Q: The target is a DUF2963 domain-containing protein from Phytoplasma.

Its sequence, possibly a single domain, is: MKTIIKEFIDDYGIKVVQEFDKITGHIIKATYYKDDEKIIYYRSDKTIDCIIESVKNTSFTFQEVFYQADGKTIDYIESYERDIDKLIKETYYKSDGKTIDYIKEYDGEDSARILLKKTYYYDDGTIKKIINFWNQ

The starting binder, a nanobody, is: QVQLQESGGGLVQAGGSLRLSCAASGSIPSKYPMTWYRQAPGKQREWVATMRRSGRANYASSVEGRFTLSRDNAKNTVYLQMNSLKPEDTAVYYCNLDGRDLDYWGQGTQVTVSS

Here is the predicted structure of the unmutated complex.
Amino acid sequence: MKTIIKEFIDDYGIKVVQEFDKITGHIIKATYYKDDEKIIYYRSDKTIDCIIESVKNTSFTFQEVFYQADGKTIDYIESYERDIDKLIKETYYKSDGKTIDYIKEYDGEDSARILLKKTYYYDDGTIKKIINFWNQ
Amino acid sequence: QVQLQESGGGLVQAGGSLRLSCAASGSIPSKYPMTWYRQAPGKQREWVATMRRSGRANYASSVEGRFTLSRDNAKNTVYLQMNSLKPEDTAVYYCNLDGRDLDYWGQGTQVTVSS
Repeated sequence: MKTIIKEFIDDYGIKVVQEFDKITGHIIKATYYKDDEKIIYYRSDKTIDCIIESVKNTSFTFQEVFYQADGKTIDYIESYERDIDKLIKETYYKSDGKTIDYIKEYDGEDSARILLKKTYYYDDGTIKKIINFWNQ
Repeated sequence: QVQLQESGGGLVQAGGSLRLSCAASGSIPSKYPMTWYRQAPGKQREWVATMRRSGRANYASSVEGRFTLSRDNAKNTVYLQMNSLKPEDTAVYYCNLDGRDLDYWGQGTQVTVSS
């Protein structure tokens, strides 16, 4: 994919870098360089696909929020430790983007992420089912 | 329902290459995360690489720079290109397609890297 890069300082004094599809002119990605970096990825229809938060001046993501097709309703969230590449959990939401469907929990640092368990929930937030992977 | 079929494993000399495939049967969204895990005998199943819904790939530090994910949406297939293979890469490799309400796993494909 060929892209066009635009760089500017916004009204809050934040450096912003935007990437656009060269053929369609549609925005693909916007990066906000604050204390923690914020990266917005867009779909081809200009809706938000995901928002990533990273520790400043590093490649370490500590949160990634994925959106449903409308670009507004949360689909799921990945949560990491701040200073290492360690995924702690993934939280998946039901279609309302507010009620938790299930959570996957991980252990391990760096390259050794071990899936520990999945917990499924009823609409009222009570536990429906737990699947443990560590003892298998 | 959805079935996942891994293929492309085998025996290879250290420094060699293999390409694993994970083909999905049926109608599945290509937008769901696709993850490769591996498991050596007597060890826990460890994460290798994830193809994010955005199309970005993340890699375990032990394989970064050597392994590359790609996706062919027309074939509902995700590929793991494994270069510069090492004996410690020896394991059964599993693909996992994780859906909103569903958790699909393949049956695994053996990769053996001889020294």

A: All structures and outcomes here are computed predictions, not measurements.

Q: Numbering sequentially along each chain, the first round changes the binder's aspartate 103 to glutamate, in the CDR3 loop. Is the variant predicted to retain less affinity than the starting design?

A: No, it is predicted to hold more, and it becomes the template, the design that further edits build on. Asp103 forms a salt bridge with target Lys118. Glu103 keeps that, adds one with target Lys104, and rests against target Leu115 and Phe133. Its extra methylene probably gives the acid better reach among the lysines. The binder also shifts, and its framework Tyr37 gains a hydrogen bond to the backbone of target Arg113.

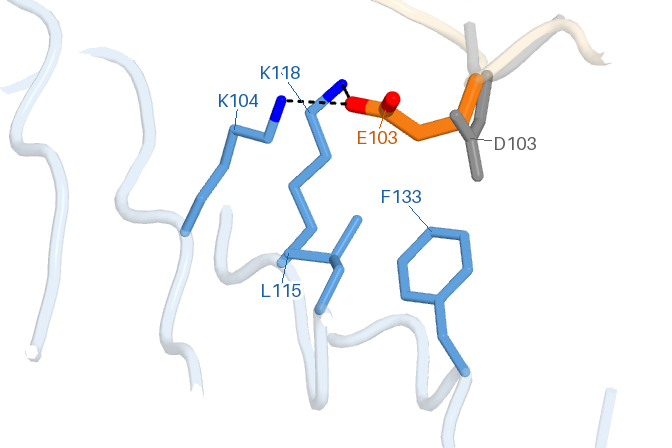
Aspartate 103 to glutamate, with the old side chain in gray overlaid on the new pose, the new one in orange, and target Lys104, Leu115, Lys118 and Phe133 in blue. These views use one predicted model apiece and draw its polar contacts as dashes; the text follows the consensus of the predictions, so the two can differ.

Q: Next door in CDR3, is the leucine 102 to aspartate variant worse at binding than the template?

A: Yes, it is predicted to be worse, so leucine stays. Leu102 only grazes target Lys118 and Tyr120, and aspartate grazes just the tyrosine. However, the binder moves, and its Arg100 loses a salt bridge with target Asp101. The added charge may unsettle the loop, though the slight direct contacts explain little.

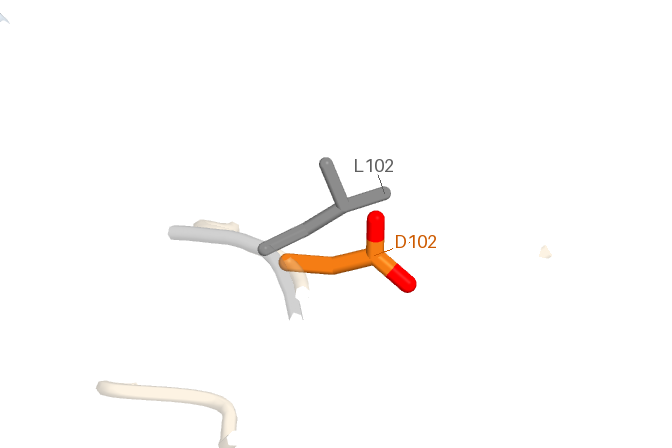
Leucine 102 to aspartate, overlaid in the new pose, with no target residue near enough to draw.

Q: Is binding preserved, improved or reduced after changing asparagine 58 to serine, in CDR2?

A: Predicted binding improves, and Ser58 joins the template. Asn58 has no lasting contact, and serine merely brushes target Arg113. The gains lie nearby: binder Arg52 settles against target Glu78, and binder Ser54 contacts and hydrogen-bonds to target Tyr76. A smaller residue may let CDR2 seat more closely.

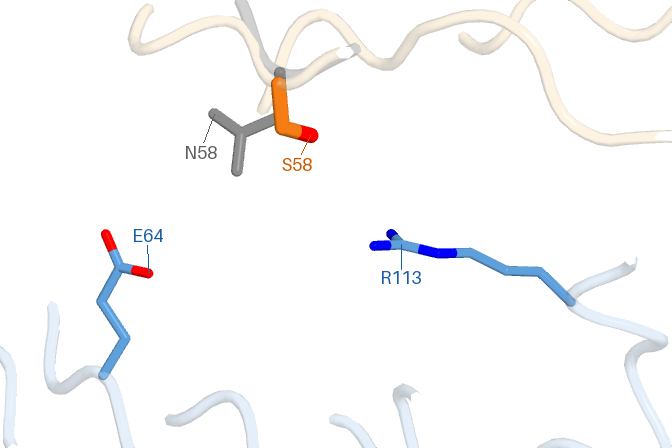
Asparagine 58 to serine, with target Glu64 and Arg113.

Q: Does changing arginine 56 to lysine, also in CDR2, leave less affinity than the template has?

A: Yes, predicted affinity is far lower, and the edit is dropped. Arg56 lies against target Tyr41, Cys50 and Phe66 and forms a salt bridge with target Asp49. Lysine instead hydrogen-bonds to the backbone of target Ser59, in a shifted pose. Positive charge alone seems insufficient: arginine's flat guanidinium group probably suits this mix of aromatic rings and acid.

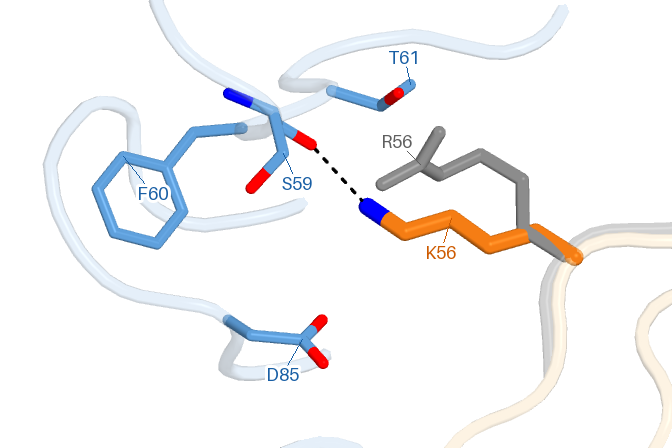
Arginine 56 to lysine, overlaid in the new pose, with target Ser59, Phe60, Thr61 and Asp85.

Q: Back in CDR3, does arginine 100 to histidine make a worse binder?

A: No, the two are predicted to be comparable, and the template keeps arginine. Histidine replaces the salt bridge to target Asp101 with a hydrogen bond. It keeps the contact with target Tyr102 and the hydrogen bonds from its own backbone to target Lys118 and Tyr120, and it also leans on Tyr120. Those surviving contacts may make a full charge unnecessary.

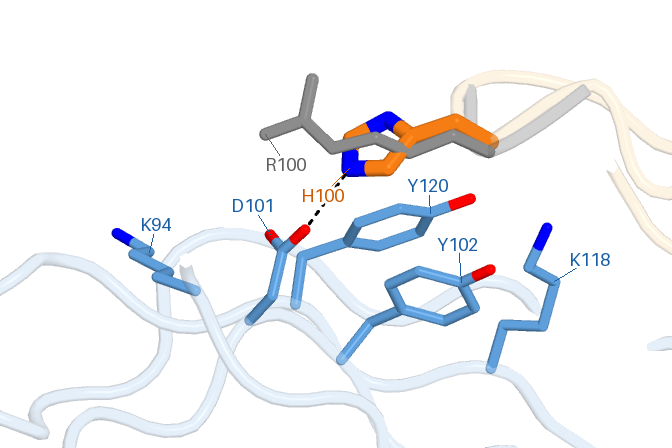
Arginine 100 to histidine, with target Asp101, Tyr102, Lys118 and Tyr120.

Q: Is binding preserved, improved or reduced with CDR3's leucine 102 changed to valine?

A: It is preserved in the prediction, and the template is unchanged. Valine gives up leucine's faint contact with target Lys118 and Tyr120. This position apparently contributes little directly, accepting a smaller hydrophobic residue more readily than the charged aspartate.

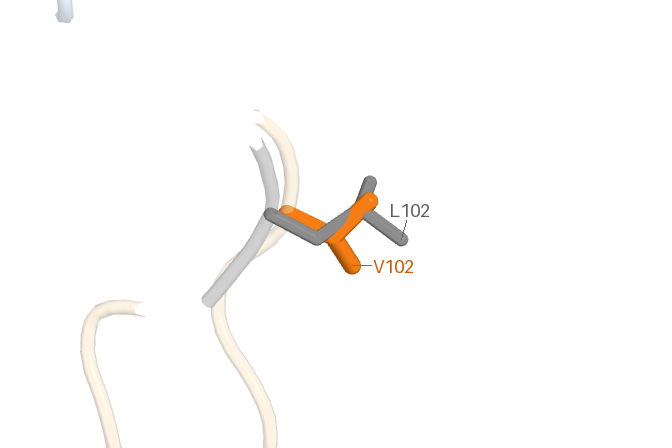
Leucine 102 to valine, with no target residue close enough to show.

Q: This round changes serine 54 to tyrosine, in CDR2. Does the variant retain less affinity?

A: Yes, it is expected to retain less, so it is set aside. Ser54 sits against target Phe66 and Tyr76, hydrogen-bonding to the latter through backbone and side chain. Tyrosine instead meets target Tyr41, Asp49 and Cys50, with a hydrogen bond to Asp49. The binder shifts, and its Arg52 comes off target Phe66 and Tyr76. The bulky ring seems to win its contacts at a neighbour's expense.

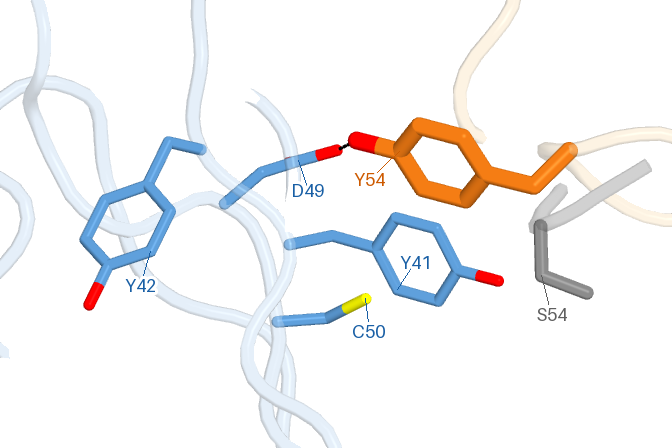
Serine 54 to tyrosine, overlaid in the new pose, with target Tyr41, Tyr42, Asp49 and Cys50.

Q: Is the aspartate 98 to glutamate variant, in CDR3, worse at binding than the template?

A: Yes, far worse by prediction, and aspartate stays. Asp98 nestles against target Tyr102 and Lys104, hydrogen-bonds to that tyrosine, and forms salt bridges with target Lys104 and Lys118. Glutamate keeps only the Lys104 bridge, while binder Glu103 loses its own bridge to that lysine. The lengthening that helps at 103 probably pushes this acid out of position.

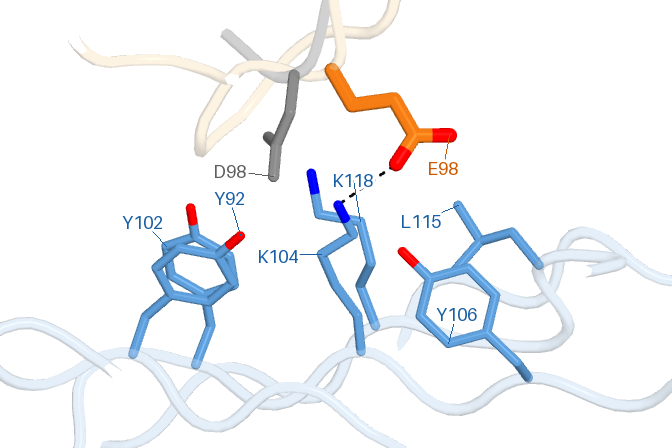
Aspartate 98 to glutamate, with target residues including Tyr102, Lys104 and Lys118.

Q: What about glutamate 103 to glutamine in the same loop: is binding preserved, improved or reduced?

A: Modelled binding is reduced, so Glu103 remains. Glutamine still touches target Phe133 but loses the contact with target Leu115 and the salt bridges to target Lys104 and Lys118. Since the side chains are nearly the same size, this suggests that charge matters as well as reach.

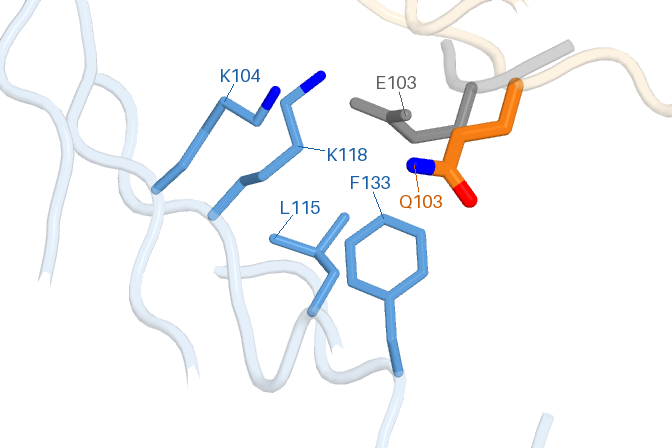
Glutamate 103 to glutamine, with target Lys104, Leu115, Lys118 and Phe133.

Q: Does changing arginine 53 to lysine, in CDR2, cost affinity?

A: No, predicted affinity is about the same, and the template keeps Arg53. Either residue forms a salt bridge with target Asp75 and lies along target Tyr76 and Tyr92. Unlike position 56, this site appears to accept either long, positive side chain.

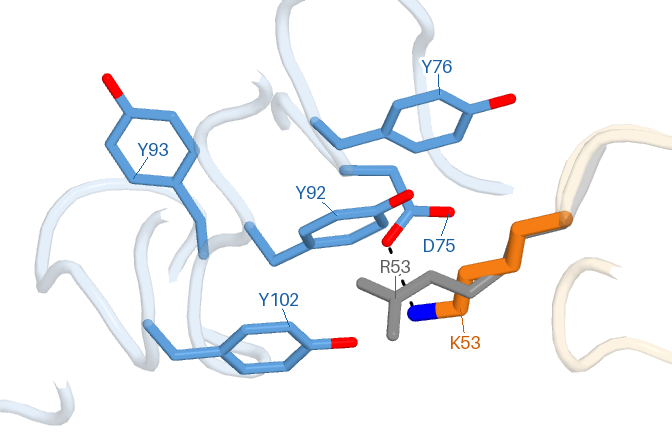
Arginine 53 to lysine, with target residues including Asp75, Tyr76 and Tyr92.

Q: The next round changes serine 58 to aspartate, in CDR2. Is that worse for binding?

A: Yes, it is computed to be far worse, and serine stays. A light touch on target Arg113 gives way to one on target Tyr76. The binder repositions, losing the salt bridge from its Arg52 to target Glu64 and framework hydrogen bonds to target Ser111 and Arg113. Serine outperforms both asparagine and aspartate, so small size may matter, and negative charge may be unwelcome where CDR2 faces target acids.

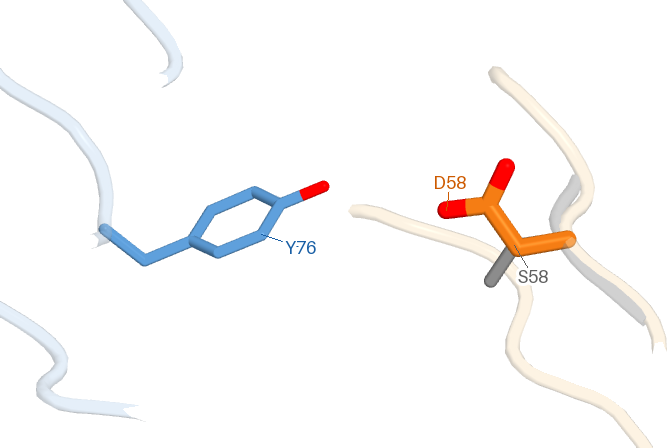
Serine 58 to aspartate, overlaid in the new pose, with target Tyr76.

Q: In CDR1, does lysine 31 to asparagine preserve, improve or reduce binding?

A: It preserves predicted binding and is not carried forward. Neither residue holds a stable contact with the target, which probably explains the tolerance.

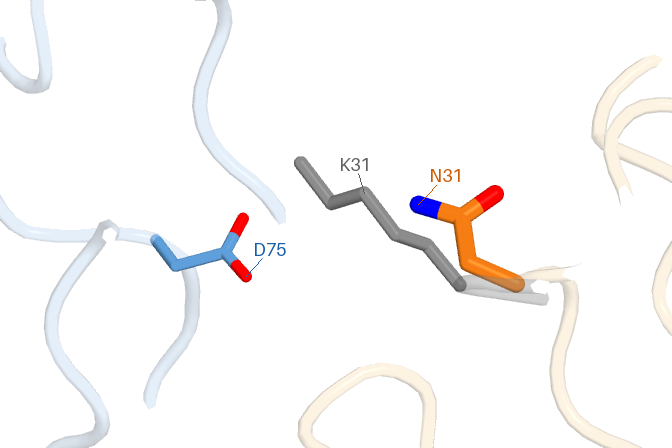
Lysine 31 to asparagine, with target Asp75.

Q: Does the aspartate 98 to glycine variant, in CDR3, retain less affinity than the template?

A: Yes, far less in the prediction, so Asp98 is kept. Glycine has no side chain to bond with target Tyr102, Lys104 or Lys118, and the pose changes. Taken with the glutamate result, this suggests that the site needs an acid of just aspartate's length.

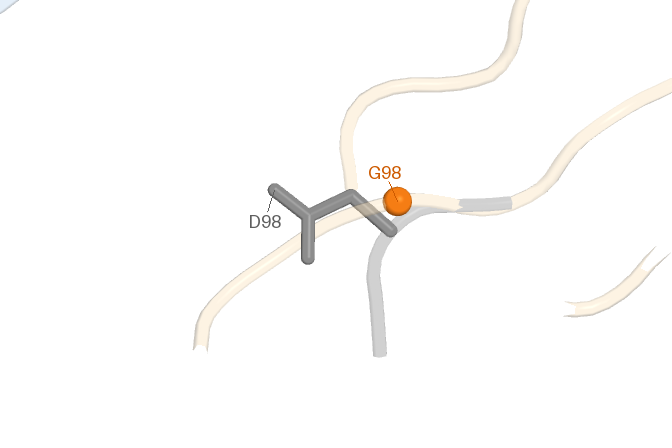
Aspartate 98 to glycine, overlaid in the new pose, with no target residue near enough to draw.

Q: Is binding worse after changing proline 33 to leucine, in CDR1?

A: Yes, predicted binding is far worse, and proline stays. Pro33 only skims target Tyr92, and leucine skims that residue and target Lys104, which hardly explains the drop. Elsewhere, binder Tyr37, Trp47 and Ser54 lose hydrogen bonds to the target. Proline's rigid ring may hold a shape that those contacts depend on.

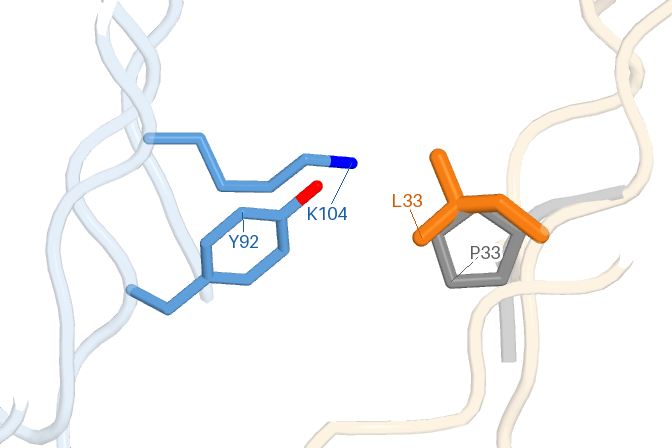
Proline 33 to leucine, with target Tyr92 and Lys104.

Q: Is binding preserved, improved or reduced following arginine 53 to methionine, in CDR2?

A: It is predicted to be greatly reduced, so the template stands. Methionine still touches target Tyr76 but loses target Tyr92 and the salt bridge to target Asp75. Binder Ser54 also lets go of target Tyr76. Since lysine is tolerated here, positive charge is the likely requirement.

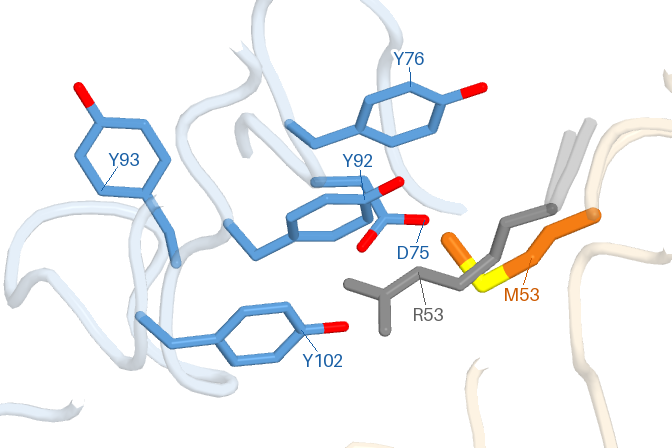
Arginine 53 to methionine, with target residues including Asp75, Tyr76 and Tyr92.

Q: Does changing glutamate 103 to proline, in CDR3, leave less affinity?

A: Yes, computed affinity is far lower, and the edit is discarded. Proline loses the salt bridges to target Lys104 and Lys118 and the contacts with target Leu115 and Phe133. It may fare worse than glutamine because it gives up even the phenylalanine and also constrains the backbone.

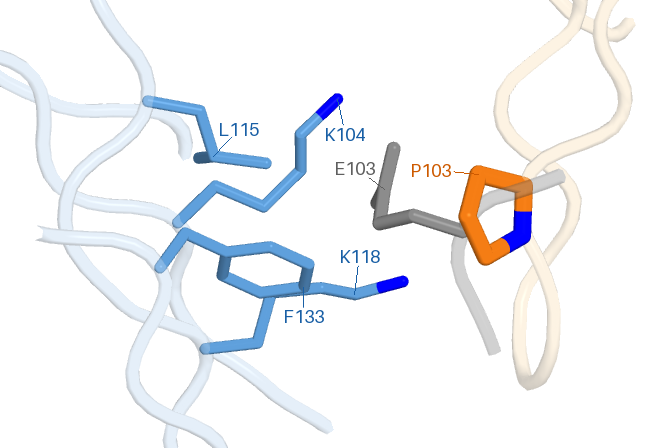
Glutamate 103 to proline, with target Lys104, Leu115, Lys118 and Phe133.

Q: Is the serine 54 to asparagine variant, in CDR2, worse at binding than the template?

A: No, it is predicted to be better, and it becomes the template. Asparagine stays against target Phe66 and trades serine's bonds to target Tyr76 for a hydrogen bond to target Asp49. Tyrosine reaches that aspartate too, so the advantage probably lies in doing so with a compact side chain that leaves the pose intact.

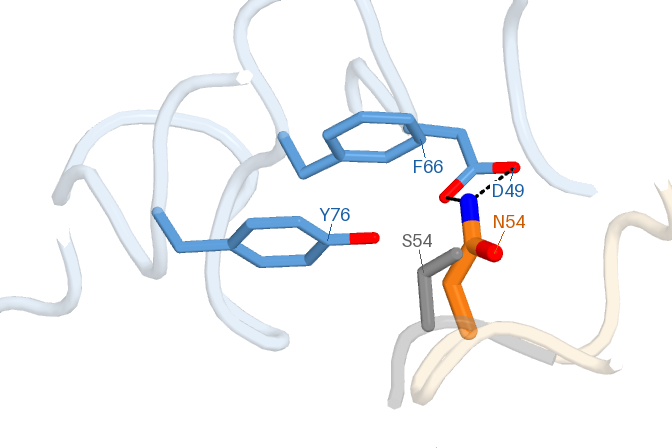
Serine 54 to asparagine, with target Asp49, Phe66 and Tyr76.

Q: Which design comes out best overall?

A: The one combining aspartate 103 to glutamate, asparagine 58 to serine and serine 54 to asparagine. It is predicted to bind far better than the start, with a confidently modelled interface.

Its sequence is: QVQLQESGGGLVQAGGSLRLSCAASGSIPSKYPMTWYRQAPGKQREWVATMRRNGRASYASSVEGRFTLSRDNAKNTVYLQMNSLKPEDTAVYYCNLDGRDLEYWGQGTQVTVSS

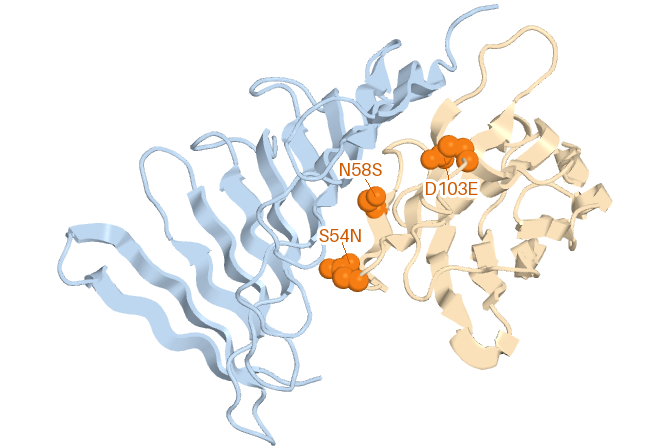
The whole final complex, with the target in pale blue, the binder in pale orange, and the side chains that differ from the start as orange spheres.

Q: What does this target want from a binder?

A: The predictions favor matching its oppositely charged patches. Target Lys104 and Lys118 call for CDR3 acids of particular lengths: a short aspartate at 98 and a longer glutamate at 103. Target Asp49, Glu64, Asp75 and Glu78 call for a positive CDR2, with arginine at 56 and arginine or lysine at 53, each also lying against aromatic rings. Binder Arg52 pairs with target Glu64 and Glu78, while framework Tyr37, Gln44 and Trp47 hold the target loop from Ala112 to Ile114, though no edit tests these directly.

Around those anchors, the predictions favor a compact hydrogen-bonding asparagine at binder position 54, a small serine at 58 and proline at 33, with some latitude at 31, 100 and 102. They argue against removing the charges at 53, 98 or 103, putting a bulky ring at 54, adding acids at 58 or 102, and assuming that side chains of the same charge are interchangeable.